Designing a minibinder for a ParB/Sulfiredoxin domain-containing protein

The target is a ParB/Sulfiredoxin domain-containing protein from Pseudomonadota.

Target sequence: MSKPPKVTTRRADPLQDFYIDRDGHEYSVARLIDDARDLPVFDVPVAAIDLSGEIWSGSNMLELSFHIKKVIDADLNHPILLDWHGAIADGRHRVLKAIVTGQRTIKARRIQWKVTPCRKAGDGA

Starting binder sequence: SNEENQEMIAIFSELKSAAEEIYANISKRISELLKESGGEMTKEVKELMKLRAHVKENIEMNESQMEFYRNS

Predicted structure:
């Protein structure tokens, strides 16, 4: 039986997730999801979603195993979140599942206004 | 202990099975795209082939971990 960790932080994983937009500004994913909770859900063609940048880049094999598991376990009925430019703010594993399973569309919400970042690009540079 | 080893084998077996499922999905998608393109190696097919190769390495790593714990 493996030992439990000696110290357990009370980090909520969703509260530790950040989205970095194309300008380098950081946003709390949890705050973006909350801001978008009442926005309509619509179908987006998977081909229209920009996945530039490899999702797996920089992952070691154990990290890749967990990403693969998240893709398998992804629920395509849960809408992804797009930012004001149409980039993926949340739901990259759901989009990857849609791609590899050949889905034509994916459910999405989109924030169409510029949200104030938690941290602007260049802060602490 | 034997019980700890069996727990580790089960974890890596589950991860291996997930990777095998994704590998199969990617393989099917590649076949569909090649059919649509008349056999042309499009950019999308090439990217999926790279992803699939990476998933294959992941399958092999998970299997190696299972074998390590079987022999411990």
């Amino acid at each position: 039986m493996s030992k439990p960790p000696k110290v357990t932080t009370r980090r909520a994983d969703p509260l530790q997730d950040f989205y970095i937009d194309r300008d380098g500004h950081e946003y709390s994913v949890a705050r973006l999801i909350d801001d978008a909770r009442d926005l309509p859900v619509f179908d987006v063609p998977v081909a229209a979603i920009d996945l530039s940048g490899e999702i797996w880049s920089g992952s070691n094999m154990l990290e890749l195993s967990f990403h693969i598991k998240k893709v398998i376990d992804a629920d395509l009925n849960h809408p992804i979140l797009l930012d004001w430019h149409g980039a993926i703010a949340d739901g990259r594993h759901r989009v990857l599942k849609a791609i590899v399973t050949g889905q034509r569309t994916i459910k999405a919400r989109r924030i169409q206004w510029k949200v104030t970042p938690c941290r602007k690009a260049g802060d602490g540079a | 202990s034997n019980e700890e080893n069996q727990e580790m084998i089960a974890i890596f077996s589950e991860l291996k099975s997930a990777a095998e499922e994704i590998y199969a999905n990617i393989s099917k998608r590649i076949s569909e795209l090649l059919k649509e393109s008349g056999g042309e190696m499009t950019k999308e097919v090439k990217e999926l082939m790279k992803l699939r190769a990476h998933v294959k390495e992941n399958i092999e790593m998970n299997e190696s971990q299972m074998e390590f714990y079987r022999n411990s």

All structures and binding outcomes here are computed predictions, and experiments might show something different.

Binder V55, on the second helix, rests against target I68. Which better describes the V55→F design: a stronger binder than the starting sequence, or a weaker one? A far weaker one is predicted, with no reliable bound arrangement. The ring is probably too bulky for the space valine fills.

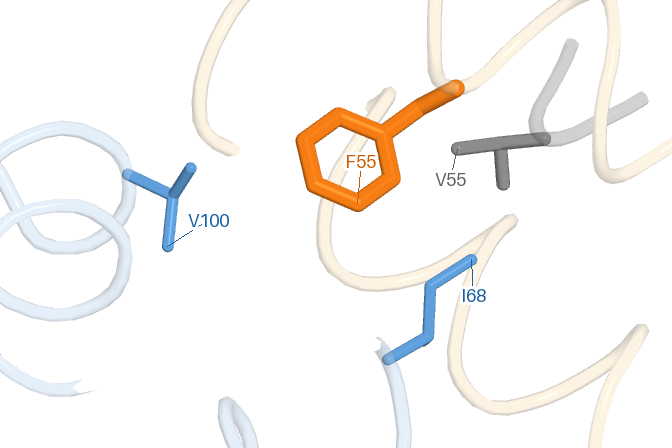
V55→F beside target I68 and V100, with the old side chain gray, the new one orange and target residues blue. Only one of the repeated predictions is pictured each time, with dashes for its possible hydrogen bonds; the text goes by what most predictions agree on, which may be fewer bonds.

The parent sequence, meaning the best so far, remains the starting one. Its N62 hydrogen-bonds to target S65. Would you judge that N62→H makes a better or a worse binder? A much worse one, by prediction, and its placement is uncertain. Histidine can form hydrogen bonds too, but perhaps not with the geometry this serine requires.

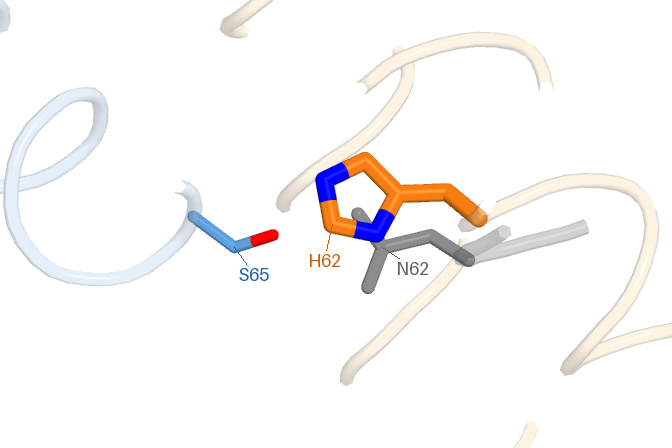
N62→H next to target S65.

Binder N58 hydrogen-bonds to the target's M61 backbone and to its S65, while touching its L64 and I68. Is N58→M a stronger or weaker binder than the parent sequence? Far weaker, as modelled, with no convincing complex. Methionine is longer and cannot supply those hydrogen bonds, and both differences may matter.

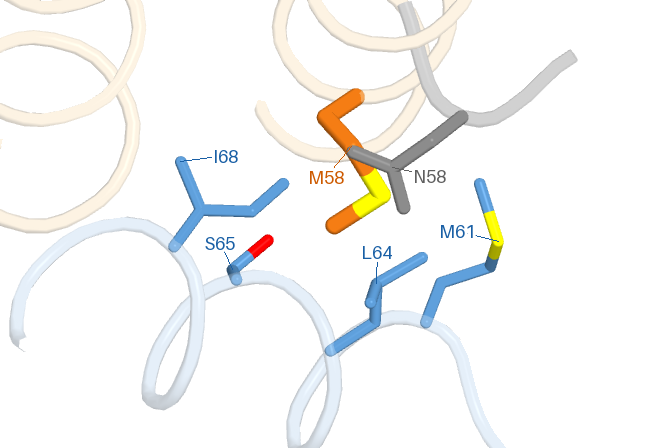
N58→M among target M61, L64, S65 and I68.

On the first helix, binder E21 lies against target I72. What would you expect E21→D to do to binding, if anything? It is predicted to weaken it greatly, leaving the docking unresolved. Aspartate keeps the charge, so its shorter reach or poorer fit in a helix may be responsible.

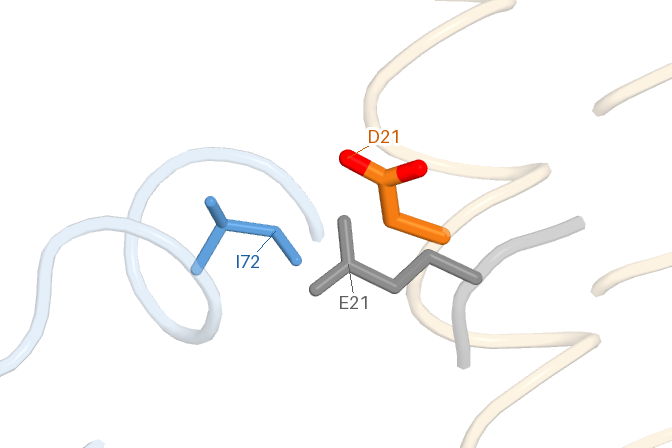
E21→D beside target I72.

Binder L51, on the second helix, meets W56 in a target loop. Which describes L51→Y better, stronger or weaker? Much weaker in the prediction, and no dependable fit emerges. Tyrosine's rigid ring and polar tip may not suit a hydrophobic spot that accommodates leucine.

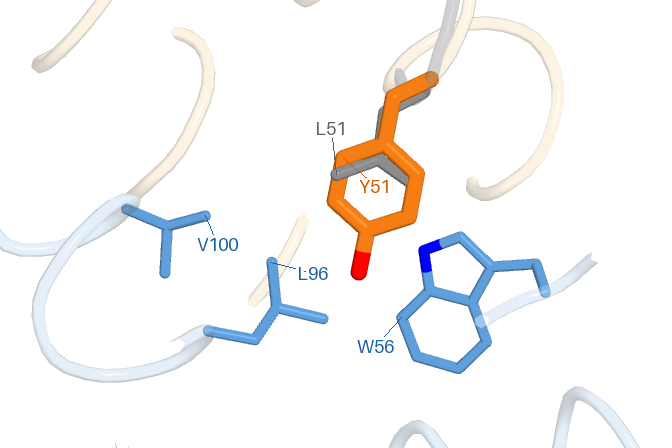
L51→Y laid onto the parent's pose, with target W56, L96 and V100.

Binder E4, early in the first helix, makes no lasting contact with the target. Can you say whether E4→R gives a better or a worse binder? A far worse one is predicted, with no settled position on the target. The contacts do not explain this result.

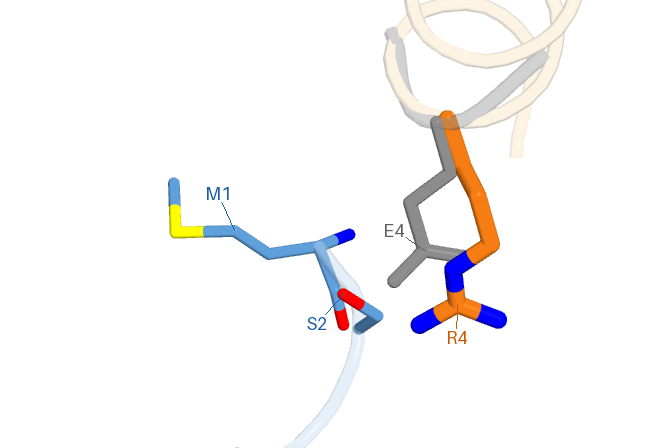
E4→R overlaid on the parent's pose, near target M1 and S2.

The binder's M61, on the second helix, touches the target's own M61. Is M61→R stronger or weaker than the parent sequence? Far weaker, as computed, and the complex is uncertain. A charged side chain is probably a poor partner for the target's nonpolar methionine.

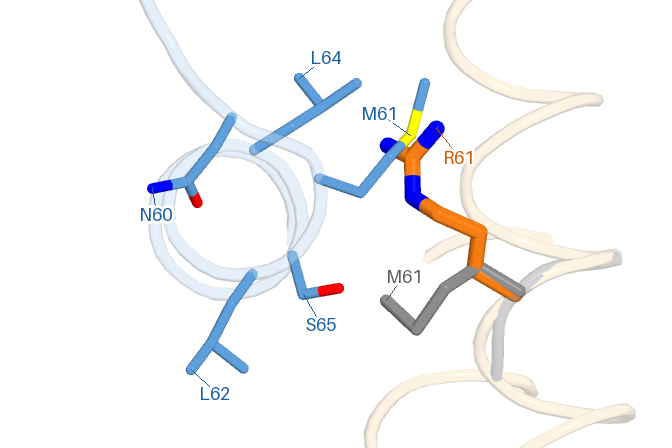
M61→R laid onto the parent's pose, with target N60, M61, L62, L64 and S65.

Return to binder N58 and its hydrogen bonds to target M61 and S65. What do you expect N58→V to do to binding? The prediction is that it weakens it. Valine touches target M61, L64, S65 and I68, while binder M61 gains contact with target L62, and binder F68 with target K3. That packing apparently cannot repay the lost hydrogen bonds.

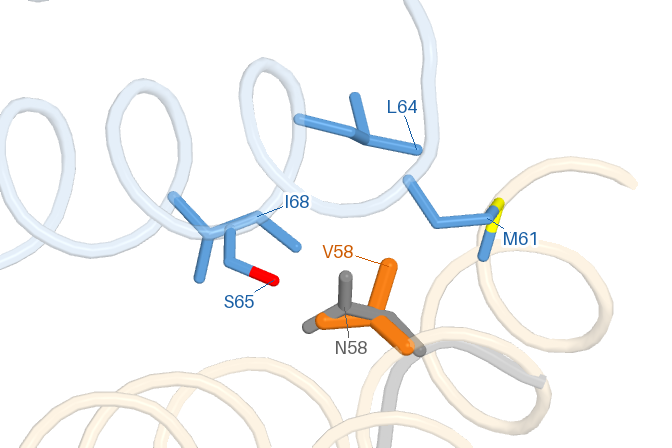
N58→V with target M61, L64, S65 and I68, the old binder laid onto the new pose.

Binder E14, on the first helix, lies along target K69 and forms a salt bridge with it. Is E14→W better described as stronger or weaker? Far weaker, in the model, with no trustworthy docking. Tryptophan cannot pair with the lysine's positive charge, which likely contributes.

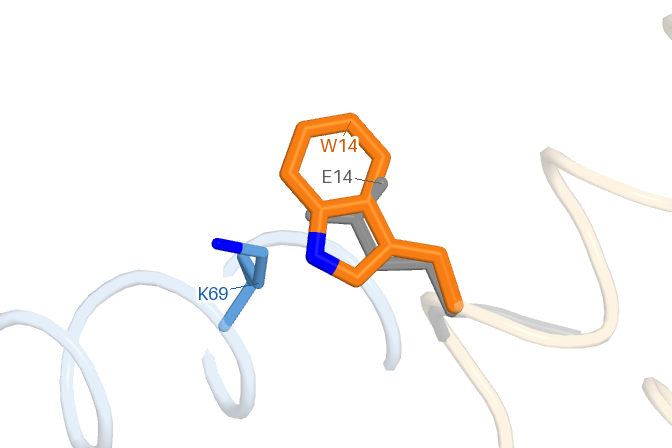
E14→W overlaid on the parent's pose, beside target K69.

Further along that helix, binder I26 contacts target V100. How would you assess I26→E, as a better or a worse binder? A much worse one is predicted, and it cannot be placed reliably. Burying a carboxylate against valine would probably cost water contacts and return little.

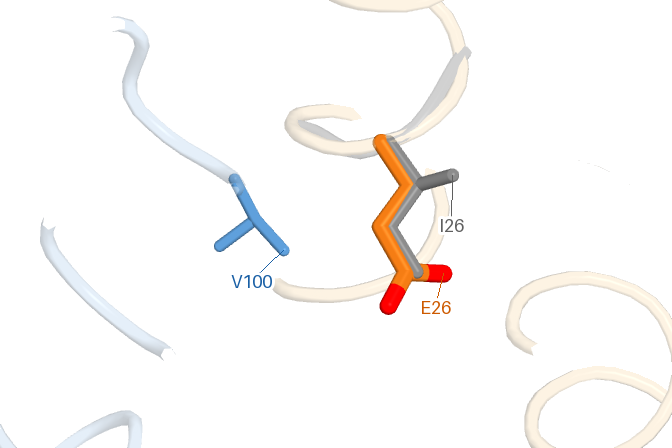
I26→E laid onto the parent's pose, beside target V100.

Consider again binder N62, hydrogen-bonded to target S65. Is N62→G stronger or weaker than the parent sequence? Far weaker by prediction, with no clear binding mode. As with histidine, losing asparagine's particular bond is a plausible cause, and glycine may also loosen the helix.

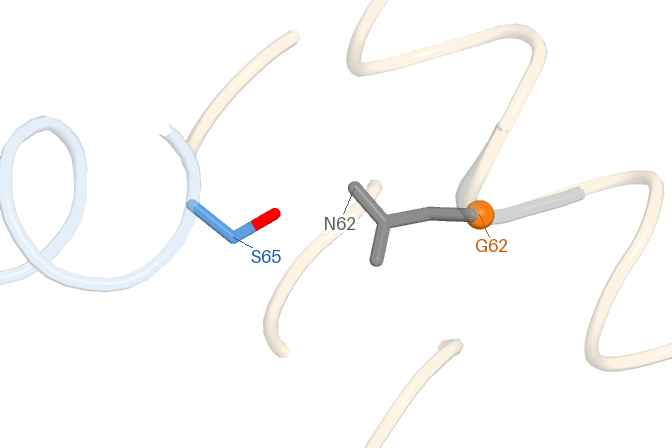
N62→G overlaid on the parent's pose, with target S65.

Binder L15 leans on target S65 from the first helix. What, if anything, should L15→V do to binding? It is predicted to weaken it sharply, leaving the bound structure in doubt. Valine branches right beside the backbone, which may suit neither the helix nor the local packing.

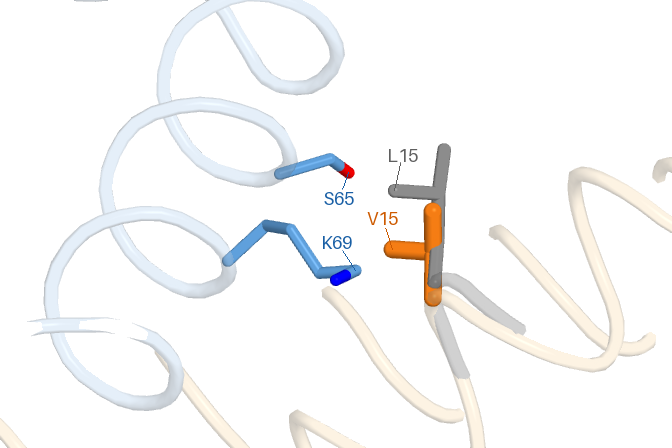
L15→V laid onto the parent's pose, with target S65 and K69.

Binder N25, on the first helix, only grazes target V100 and T101. Which fits N25→L, a stronger binder or a weaker one? A stronger one, as predicted. Leucine settles against target T101, probably extending the helix's nonpolar face where asparagine offered little. This design becomes the parent sequence.

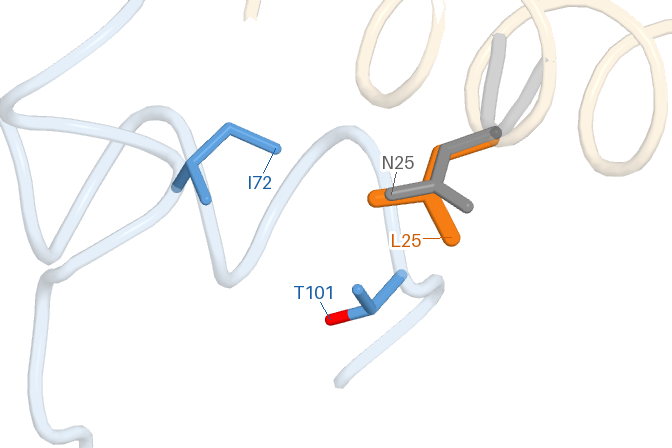
N25→L with target I72 and T101, the old binder laid onto the new pose.

In this parent sequence, binder L15 still touches target S65. Would you call L15→Q a better or a worse binder? Neither; predicted binding stays comparable, and the replacement is not kept. Glutamine maintains the S65 contact, although binder E14 loses its packing against target K69. The position seems to tolerate a polar tip on a side chain that, like leucine, is slim near the backbone.

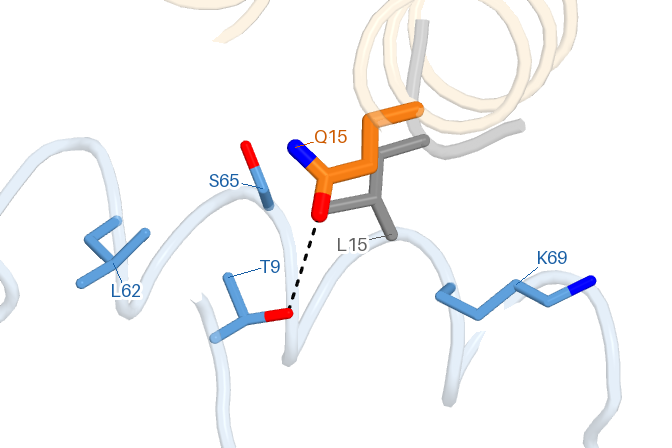
L15→Q among target T9, L62, S65 and K69.

Stay with binder L15 and its contact with target S65. Is L15→I stronger or weaker than the parent sequence? Far weaker, as modelled, with no credible placement. Isoleucine matches leucine in size but branches where valine does, suggesting that shape matters more here than hydrophobicity.

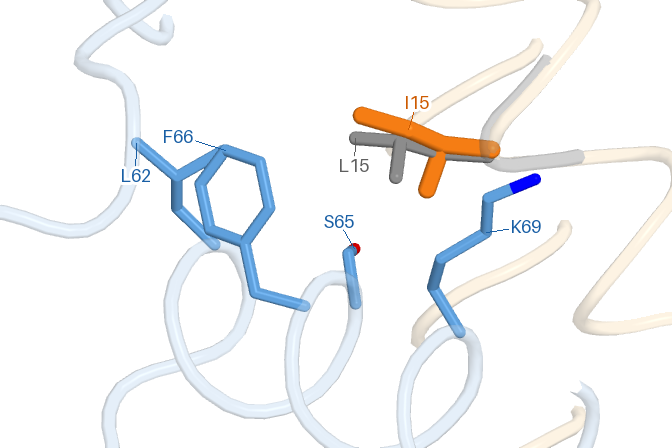
L15→I among target L62, S65, F66 and K69.

Binder E57, on the second helix, sits against target M61. What effect would you expect from E57→W? A large loss of predicted binding. Tryptophan still touches that methionine, so the contacts leave the loss unexplained.

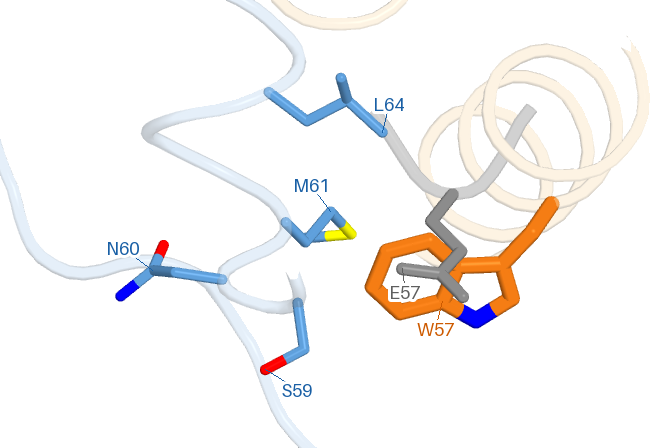
E57→W near target S59, N60, M61 and L64.

In the parent sequence, binder M61 touches target V7 and M61. Which better describes M61→F, stronger or weaker? Stronger, by prediction. Phenylalanine lies against target M61 and L62, and binder N58 gains packing against target M61. A firm hydrophobic ring may cover this patch better than flexible methionine or charged arginine. The replacement joins N25→L in the parent sequence.

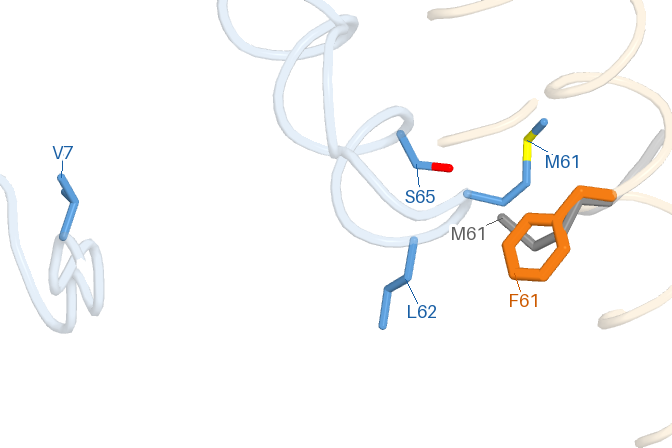
M61→F with target V7, M61, L62 and S65.

Binder I22, on the first helix, nestles against target I68, V71 and I72. Do you think I22→L makes a better or a worse binder? A better one, as computed, and the replacement is kept. Leucine retains target I68 and I72 and trades V71 for V100, which binder R29 now also reaches. Moving the branch outward probably improves the fit to this hydrophobic surface.

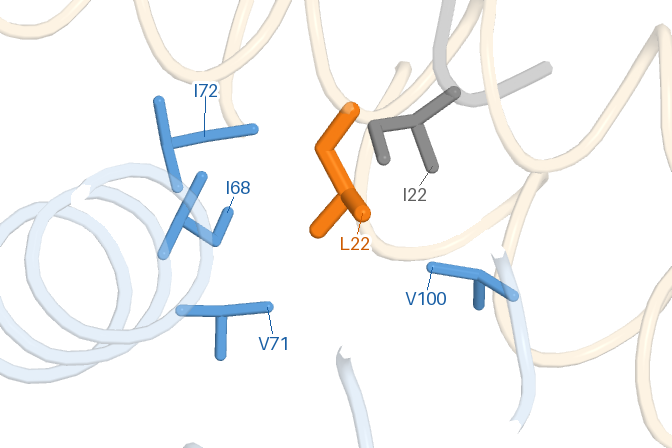
I22→L among target I68, V71, I72 and V100.

The best design overall is I22→L + N25→L + M61→F, predicted to bind far better than the starting sequence.

Its sequence: SNEENQEMIAIFSELKSAAEELYALISKRISELLKESGGEMTKEVKELMKLRAHVKENIEFNESQMEFYRNS

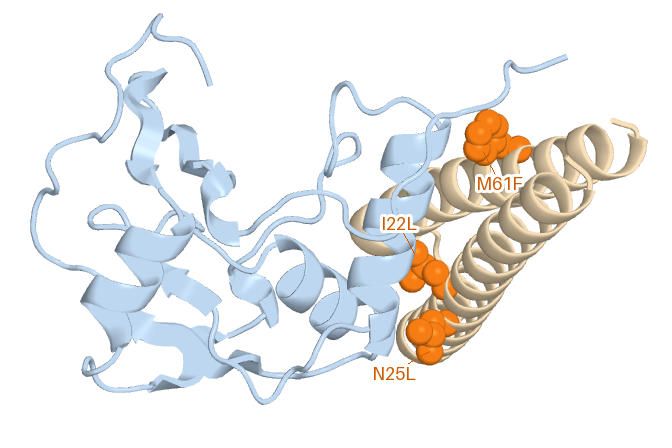
The whole final complex, with the target pale blue, the binder pale orange and side chains that differ from the start as orange spheres.

What, then, does this target want from a binder? The predictions favor closely fitted nonpolar side chains. On the binder's first helix, leucines at 22 and 25 and isoleucine at 26 together cover target I68, I72, V100 and T101. On the second, L51 meets target W56 and L96, a compact V55 meets target I68, and an aromatic F61 covers target M61 and L62.

They also favor keeping specific polar residues: binder N58 and N62 for hydrogen bonds to target S65, with N58 also bonding to the target's M61 backbone, binder E14 for its salt bridge to target K69, and binder E21 against target I72. Binder position 15 accepts leucine or glutamine.

In the binder, the predictions argue against aromatic replacements at 14, 51, 55 and 57, charges at 26 and 61, valine or isoleucine at 15, a shorter side chain at 21, and giving up either hydrogen-bonding asparagine. They also disfavor arginine at 4, so a position without steady target contact is not necessarily free to change.